Side-chain replacements in a minibinder against a VRR-NUC domain protein

The target is a VRR-NUC domain-containing protein from a marine sediment metagenome.

Target sequence: MREADFQRQVVDLAKMLGWKVAWTWNSIHSPAGFPDLVLCRGHRLVHAELKMEKGKVTEPQAEWLMALASLPGEVYVWRPSCWKQIERVLSPYRNGGE

Starting binder sequence: QASLEEIRARKAARRAEKRRLAAKIAALWFEFFRVMEEEEGSEEEEDEKEAKLKELWGQMDEVYKEIKETHEELEEIEELEAQ

Structure prediction before any mutation:
């Protein structure tokens, strides 16, 4: 599976589950390592870095992930093998609904 | 050299700043997506929507820069605190 195929699958799943999705490289002068996706649903804001199974998180990527992880909100590194986690995170199913 | 009390006060101030920035970035994203969902009745309204999105994107860029700088400062403060 190519990275573009994985990215499309994640975005398609998120939109199907009611998330709004932005590619962060389009309009932000994305500094080296900024996460690939921002996802919003209800009160949740998620930053996600997408990697192929053997792709390594670069030092600039790790620095951004750590900075964002120290904030309220959610930050993930997702690989194809994480698909069940991705489904769980993006699922609207929770007691309390949101 | 700063005392431990001064170091901890700087740490607390930067943590408070980080909380404010987190609220700001979340609010900007929620507004960005709200504007994205607006329906336009004309080309002028679509142009105004695009300009508004561009403005919000610029504001988000600045907030992310501040988040990164504040985080880096906190790492430096924590390094001093460990000495």
């Amino acid at each position: 599976m190519r990275e573009a195929d994985f990215q499309r699958q994640v975005v398609d799943l998120a939109k199907m589950l009611g998330w709004k999705v932005a590619w962060t490289w389009n309009s932000i002068h994305s500094p080296a390592g900024f996460p690939d996706l921002v996802l919003c649903r209800g009160h949740r804001l998620v930053h996600a870095e997408l990697k192929m199974e053997k792709g390594k998180v670069t030092e600039p990527q790790a620095e951004w992930l750590m900075a964002l992880a120290s904030l309220p909100g959610e930050v993930y590194v997702w690989r194809p093998s994480c698909w069940k986690q991705i489904e769980r995170v993006l699922s609207p199913y929770r007691n309390g609904g949101e | 050299q700063a005392s431990l009390e001064e170091i901890r006060a700087r740490k607390a101030a930067r943590r408070a700043e980080k909380r404010r920035l987190a609220a700001k970035i979340a609010a900007l994203w929620f507004e960005f997506f709200r504007v994205m969902e607006e329906e336009e009745g004309s080309e002028e309204e679509e142009d105004e929507k695009e300009a508004k999105l561009k403005e919000l994107w610029g504001q988000m860029d600045e907030v992310y820069k501040e988040i990164k700088e504040t985080h880096e400062e906190l790492e430096e403060i924590e390094e001093l605190e460990a000495q």

All structures described here were computed, and every reported effect rests on a prediction of the interface, not on a measurement.

Trial 1 introduced A26R+E37K+Y64M into the starting design and was predicted to be severely damaging. The variant could not be placed reliably on the target. In the starting design, E37 on the binder's first helix formed a salt bridge with target K20, which a lysine would be expected to repel. Y64, on the second helix, lay against target F34, H47, W64 and L68 and hydrogen-bonded to H47, a role methionine could hardly reproduce. Arginine also put a charge at position 26, close to the hydrophobic target L45. The starting design remained the working design.

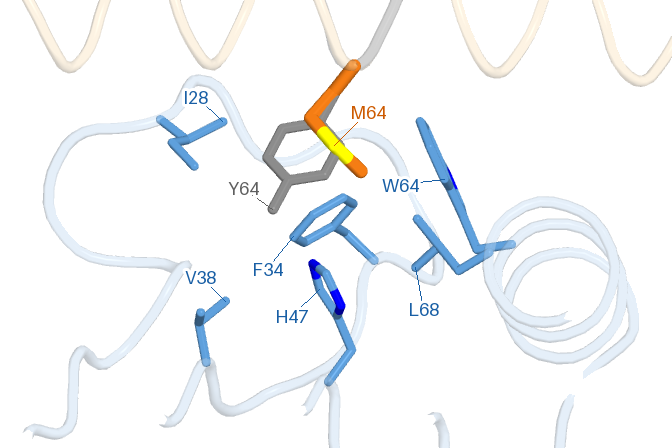
Y64M laid onto the earlier design's pose near target F34, H47, W64 and L68, with the old side chain gray, the new one orange and target residues blue. Dashes in these pictures mark polar contacts in a single prediction; a bond that most other predictions lack is treated as absent in the text.

With W29L+D61M+K68F, in trial 2, the modelled interface improved. On the first helix, leucine kept the tryptophan's contacts with target strand residues V38 and L45, exchanging A22 for C40. On the second, D61 had only grazed target I28 and H29, whereas methionine settled against the loop residues S30, P31 and F34. F68 met target E63 and W64, as lysine had. Binder W57 also gained a hydrogen bond to target S30, although binder F30 lost its contacts. Better nonpolar coverage around target F34 and W64 plausibly helped, but no replacement was tested alone. All three entered the working design.

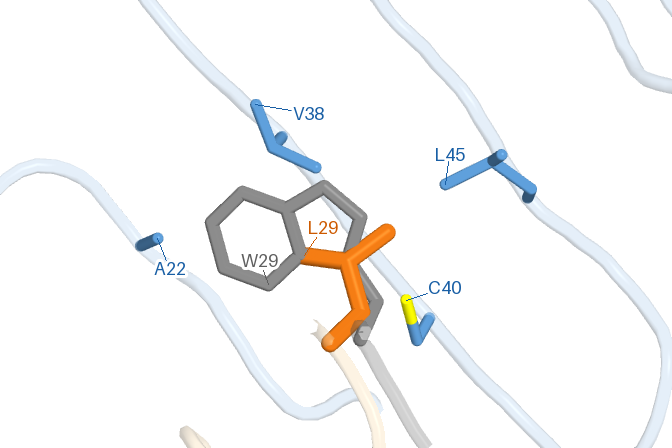
W29L beside target A22, V38, C40 and L45.

Trial 3, K54L+G58W+F68D, scored far below the working design and was discarded. All three sites lay on the second helix. Position 54 shifted from target I28 to W25, and the new W58 reached target H29, where glycine had made no consistent contact. D68 still touched target W64 but no longer E63. A carboxylate would be a poor neighbor for both an indole ring and a glutamate, which may have outweighed the added loop contact.

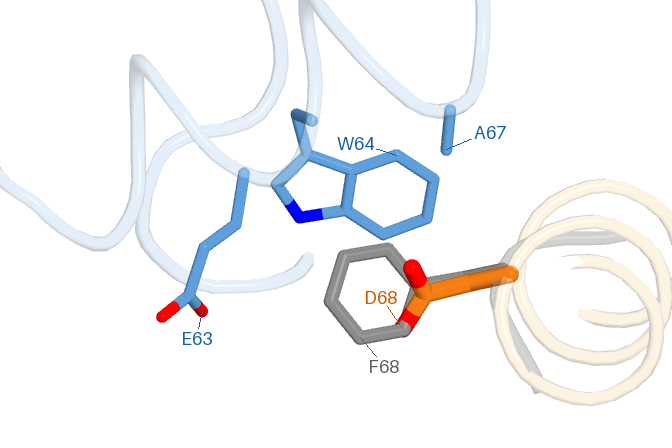
F68D with target E63, W64 and A67.

In trial 4, K18A+F68I+H71I was predicted to bind much worse. K18, on the first helix, had hydrogen-bonded to target S70 and leaned on L71; alanine lost the bond and scarcely reached L71. I68 retained only target W64, while I71 added target S70 to the A67 contact made by histidine. Binder L29 also parted from target L45. The smaller side chains at 18 and 68 probably left the target helix less well held, and the variant was dropped.

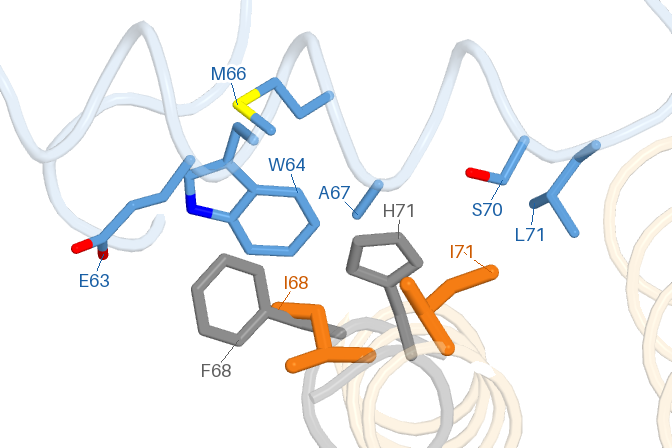
H71I and F68I near target E63, W64, A67 and S70.

The combination F32R+F33L+Y64L, in trial 5, was predicted to be strongly deleterious, and gave no dependable binding arrangement. Binder F32 had only brushed target A22, but its first-helix neighbor F33 had spread across the strand residues K20, V21, A22 and C40. Leucine preserved hydrophobicity at 33 and 64 while giving up both broad rings and the hydroxyl of Y64. Greasiness alone may therefore have been insufficient, though the new charge at 32 could also have contributed.

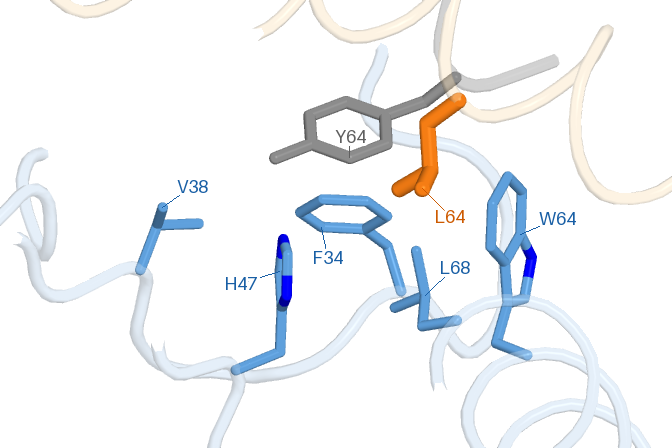
Y64L laid onto the earlier design's pose, with target F34, H47, W64 and L68.

Trial 6 made L29H+Y64I+F68Y, and the modelled interface deteriorated sharply. No trustworthy complex emerged, so only the former contacts offered clues. Histidine brought polarity to a binder position facing the nonpolar target V38, C40 and L45, and the short, branched isoleucine could not hydrogen-bond to target H47. F68Y added only a hydroxyl, but its own effect could not be separated from the others.

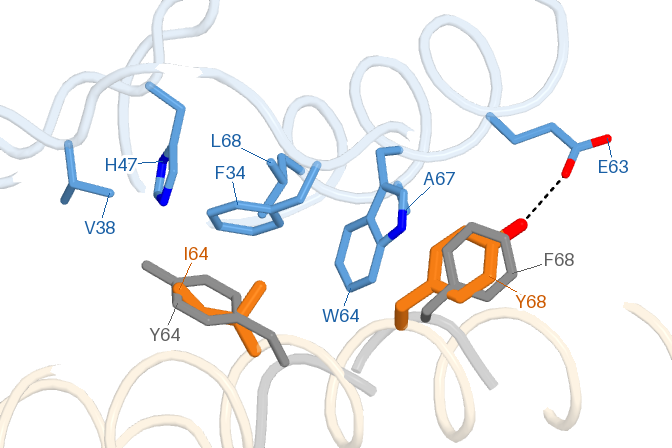
Y64I and F68Y with target F34, H47, E63, W64 and L68.

F33L+Y64M+I67L, tested in trial 7, scored far below the working design. Its position on the target was again uncertain. I67L was a conservative exchange at a second-helix site touching target L71. The likelier difficulty was the simultaneous removal of the binder's rings at 33 and 64, which had supported the interface from different helices.

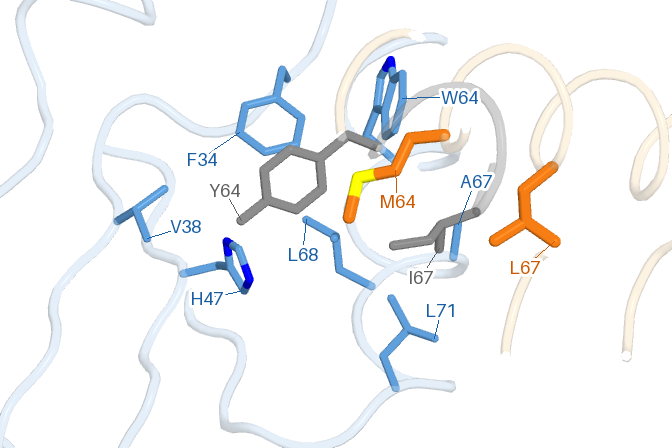
Y64M and I67L near target F34, H47, W64 and L71.

In trial 8, L29F+E37A+Y64F was predicted to be highly damaging, leaving the binder without a well-defined placement. Phenylalanine kept the ring at 64 but lacked the hydroxyl that bonded to target H47, and alanine could not pair with target K20. L29F added bulk facing target V38 and L45, although the starting design had accommodated a larger tryptophan there. The missing polar interactions were thus a reasonable, if unproven, explanation.

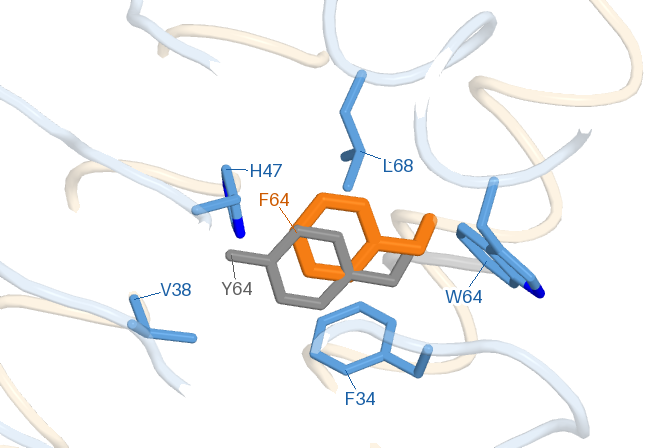
Y64F among target F34, V38, H47, W64 and L68.

Trial 9 combined A22Y+W57M+M61F and was predicted to bind far worse. The complex could not be modelled with confidence. Binder W57 had rested against target A22 and N26 and hydrogen-bonded to S30, and methionine has no equivalent of the indole NH donor. M61F set a rigid ring where a flexible chain had fitted target S30, P31 and F34. On the first helix, A22Y greatly enlarged a residue at the edge of target L71 and P72, so crowding was also possible.

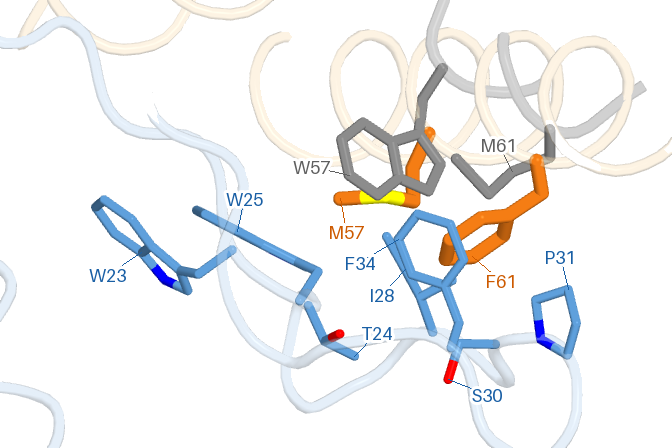
M61F and W57M beside target W25, I28, S30, P31 and F34.

With F33Y+Y64H+H71F, in trial 10, the modelled interface deteriorated greatly. Every replacement was aromatic, yet no reliable arrangement was found. Histidine at 64 was shorter and more polar than tyrosine and may have been unable to reach target H47 while covering F34 and W64. F33Y added a hydroxyl near the target's strands, and H71F removed polarity beside target A67. Keeping rings at these sites was not enough to preserve the predicted complex.

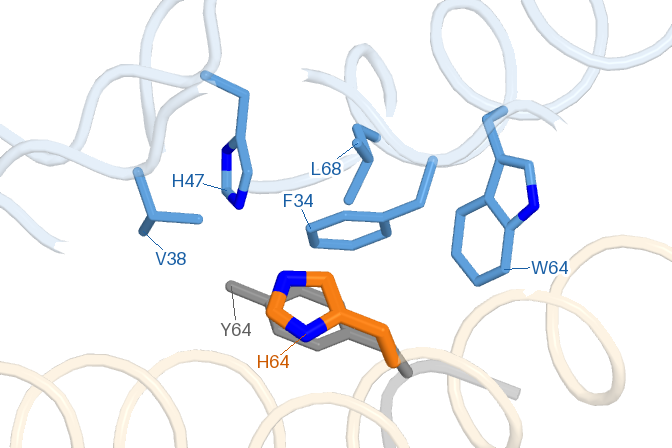
Y64H with target F34, H47, W64 and L68.

Trial 11 placed L29H+F33L+M36H along the first helix and scored far below the working design. The binder's new H29 kept target C40 and L45 but lost V38. L33 held only target K20, giving up V21, A22 and C40, and H36 moved to K20 from methionine's marginal contact with V21. The salt bridge from binder E37 to target K20 and the hydrogen bond from binder W57 to target S30 both disappeared. Thinner coverage of the strands appeared to loosen neighboring interactions too.

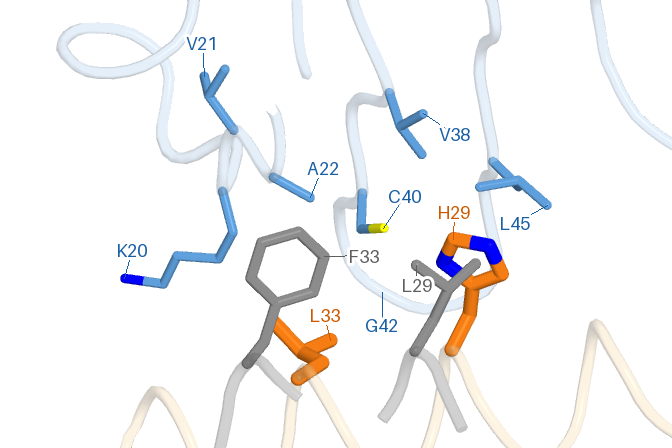
F33L and L29H against target K20, V21, A22, V38, C40 and L45.

In trial 12, F33L+E37M+K65L was predicted to be very deleterious, and no credible docking remained. Binder F33 and E37 had both engaged target K20, so this variant shrank one of that residue's partners and neutralized the other. K65L altered a second-helix contact with target P31. The result suggested a need for both shape and charge complementarity around K20, without isolating either.

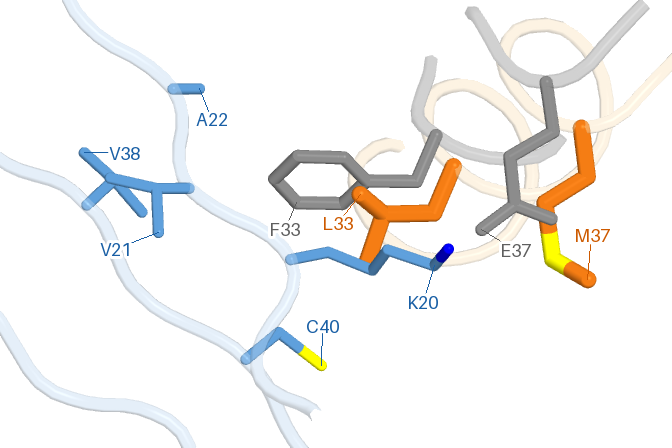
F33L and E37M near target K20, V21, A22 and C40.

M61Q+Y64F+F68K, in trial 13, was predicted to bind much worse, with the binder's location left unresolved. Glutamine put a polar amide where methionine had met target P31 and F34, and lysine restored the starting residue beside target E63 and W64. Y64F again removed the hydroxyl that bonded to target H47. Since the starting design had docked with polar residues at both 61 and 68, that hydroxyl was a leading suspect.

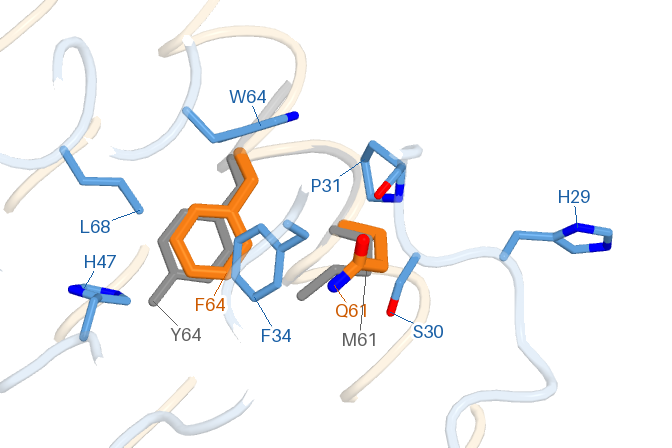
Y64F and M61Q laid onto the earlier design's pose, with target S30, P31, F34, H47 and W64.

Trial 14, K18L+F33L+K54M, scored below the working design. L18 stayed against target S70 and L71 but could not hydrogen-bond. L33 kept target K20 and V21 while losing A22 and C40, and M54 exchanged target I28 for W25 and H29. Binder L29 lost target V38 and L45, and the E37 salt bridge broke. New contacts elsewhere, including binder I25 with target L45, apparently did not compensate. As in trial 11, leucine covered less of the strands than phenylalanine had.

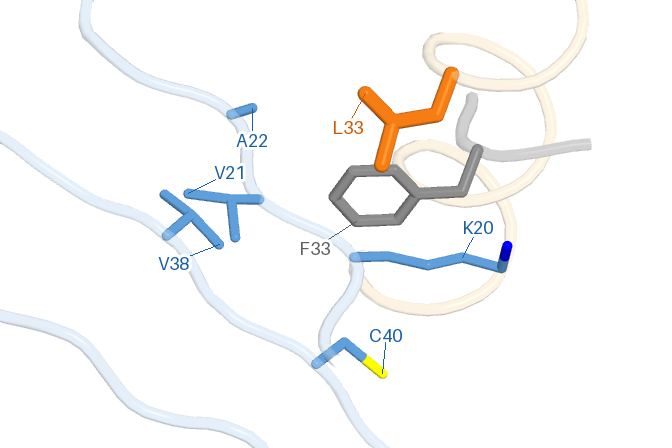
F33L with target K20, V21, A22 and C40.

In trial 15, E37D+I67R+F68I was predicted to be severely damaging. The model settled on no convincing complex. Aspartate retained the negative charge at 37 but had less reach toward target K20. Arginine replaced a hydrophobic partner of target L71 with a long, charged one, and isoleucine removed the ring beside target W64. Any of these mismatches might have been responsible.

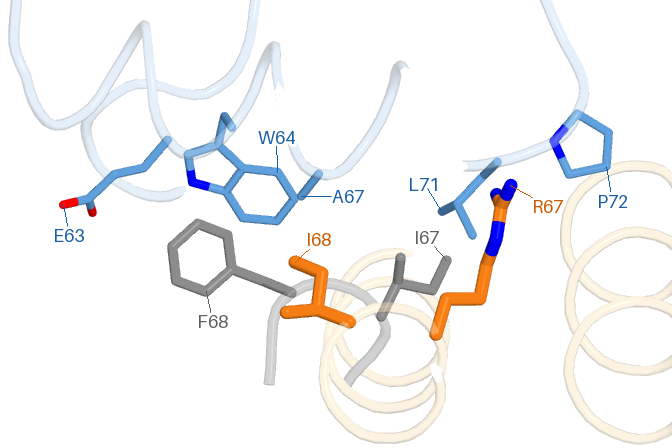
F68I and I67R near target E63, W64, A67 and L71.

With E37N+K54M+K65R, in trial 16, the modelled interface deteriorated. The uncharged N37 made only glancing contact with target K20, M54 moved from target I28 to W25, and R65 touched target P31 as lysine had. Binder W57 and F68 gained target T24 and A67, respectively, but binder K18 lost its hydrogen bond to target S70. The loss of that bond and the salt bridge offered the simplest interpretation. The working design remained that of trial 2.

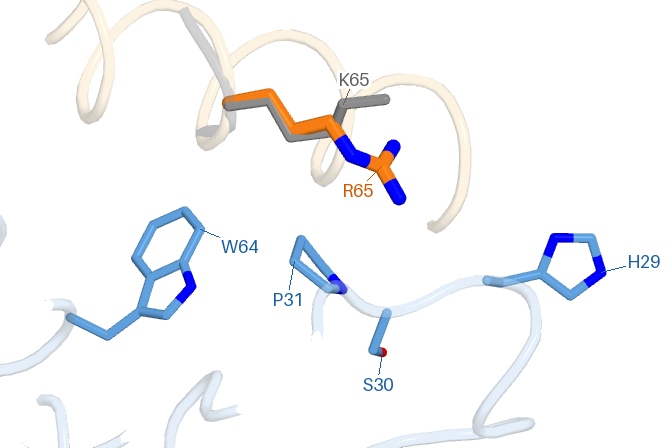
K65R beside target H29, S30, P31 and W64.

Trial 17 introduced M36Q+H71Y+E75K and was predicted to be advantageous. On the first helix, M36 had hardly reached target V21, whereas glutamine hydrogen-bonded to its backbone, a natural pairing for an amide beside a strand. On the second, tyrosine extended the contact at 71 from target A67 to M66 and S70 as well. Neither residue at 75 touched the target consistently, so contacts did not explain any effect there. Binder W57 gained target W23 and T24, and F68 gained A67, while L29 lost C40. The new bond and wider coverage probably helped, and all three replacements were kept.

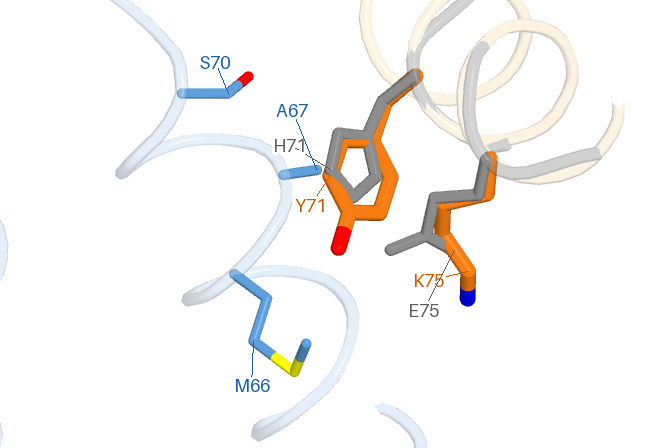
H71Y and E75K with target M66, A67 and S70.

This design, carrying W29L+M36Q+D61M+K68F+H71Y+E75K, was the best overall. It had a confidently modelled interface and was predicted to bind far better than the starting design.

Final binder sequence: QASLEEIRARKAARRAEKRRLAAKIAALLFEFFRVQEEEEGSEEEEDEKEAKLKELWGQMMEVYKEIFETYEELKEIEELEAQ

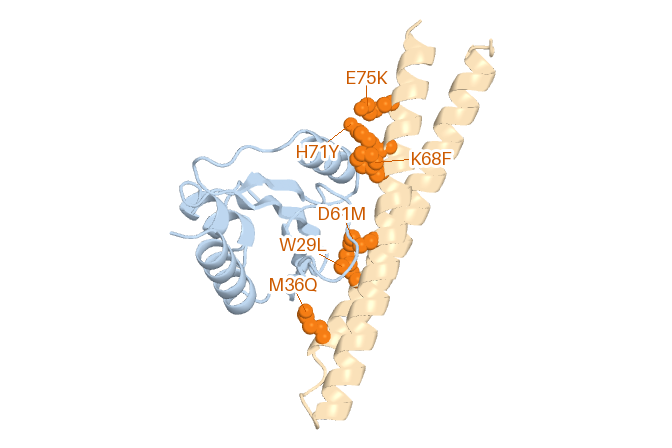
The whole final complex, with the target pale blue, the binder pale orange and side chains that differ from the start as orange spheres.

The predictions favor a binder that covers the target's strands, loops and helix with well-fitted nonpolar side chains, joined by specific polar bonds. Binder Y64 supplies a ring against target F34, W64 and L68 and a hydroxyl for H47, while F33 spans target K20, V21, A22 and C40. Every variant altering either scored lower, although always alongside other replacements. The strands are further suited by leucine at binder position 29, glutamine at 36 for the V21 backbone, and glutamate at 37 for K20. The loops are served by binder W57, which bonds to target S30, and the flexible M61. Along the target helix and adjoining L71, the predictions favor a hydrogen-bonding lysine at binder position 18, isoleucine at 67, and rings at 68 and 71.

They argue against smaller or aliphatic substitutes at 33 and 64, losing the hydroxyl at 64, shortening, neutralizing or reversing the charge at 37, histidine at 29, and arginine at 67 or aspartate at 68. Extra hydrophobic contacts did not rescue variants that lost the polar bonds to target K20 or S70.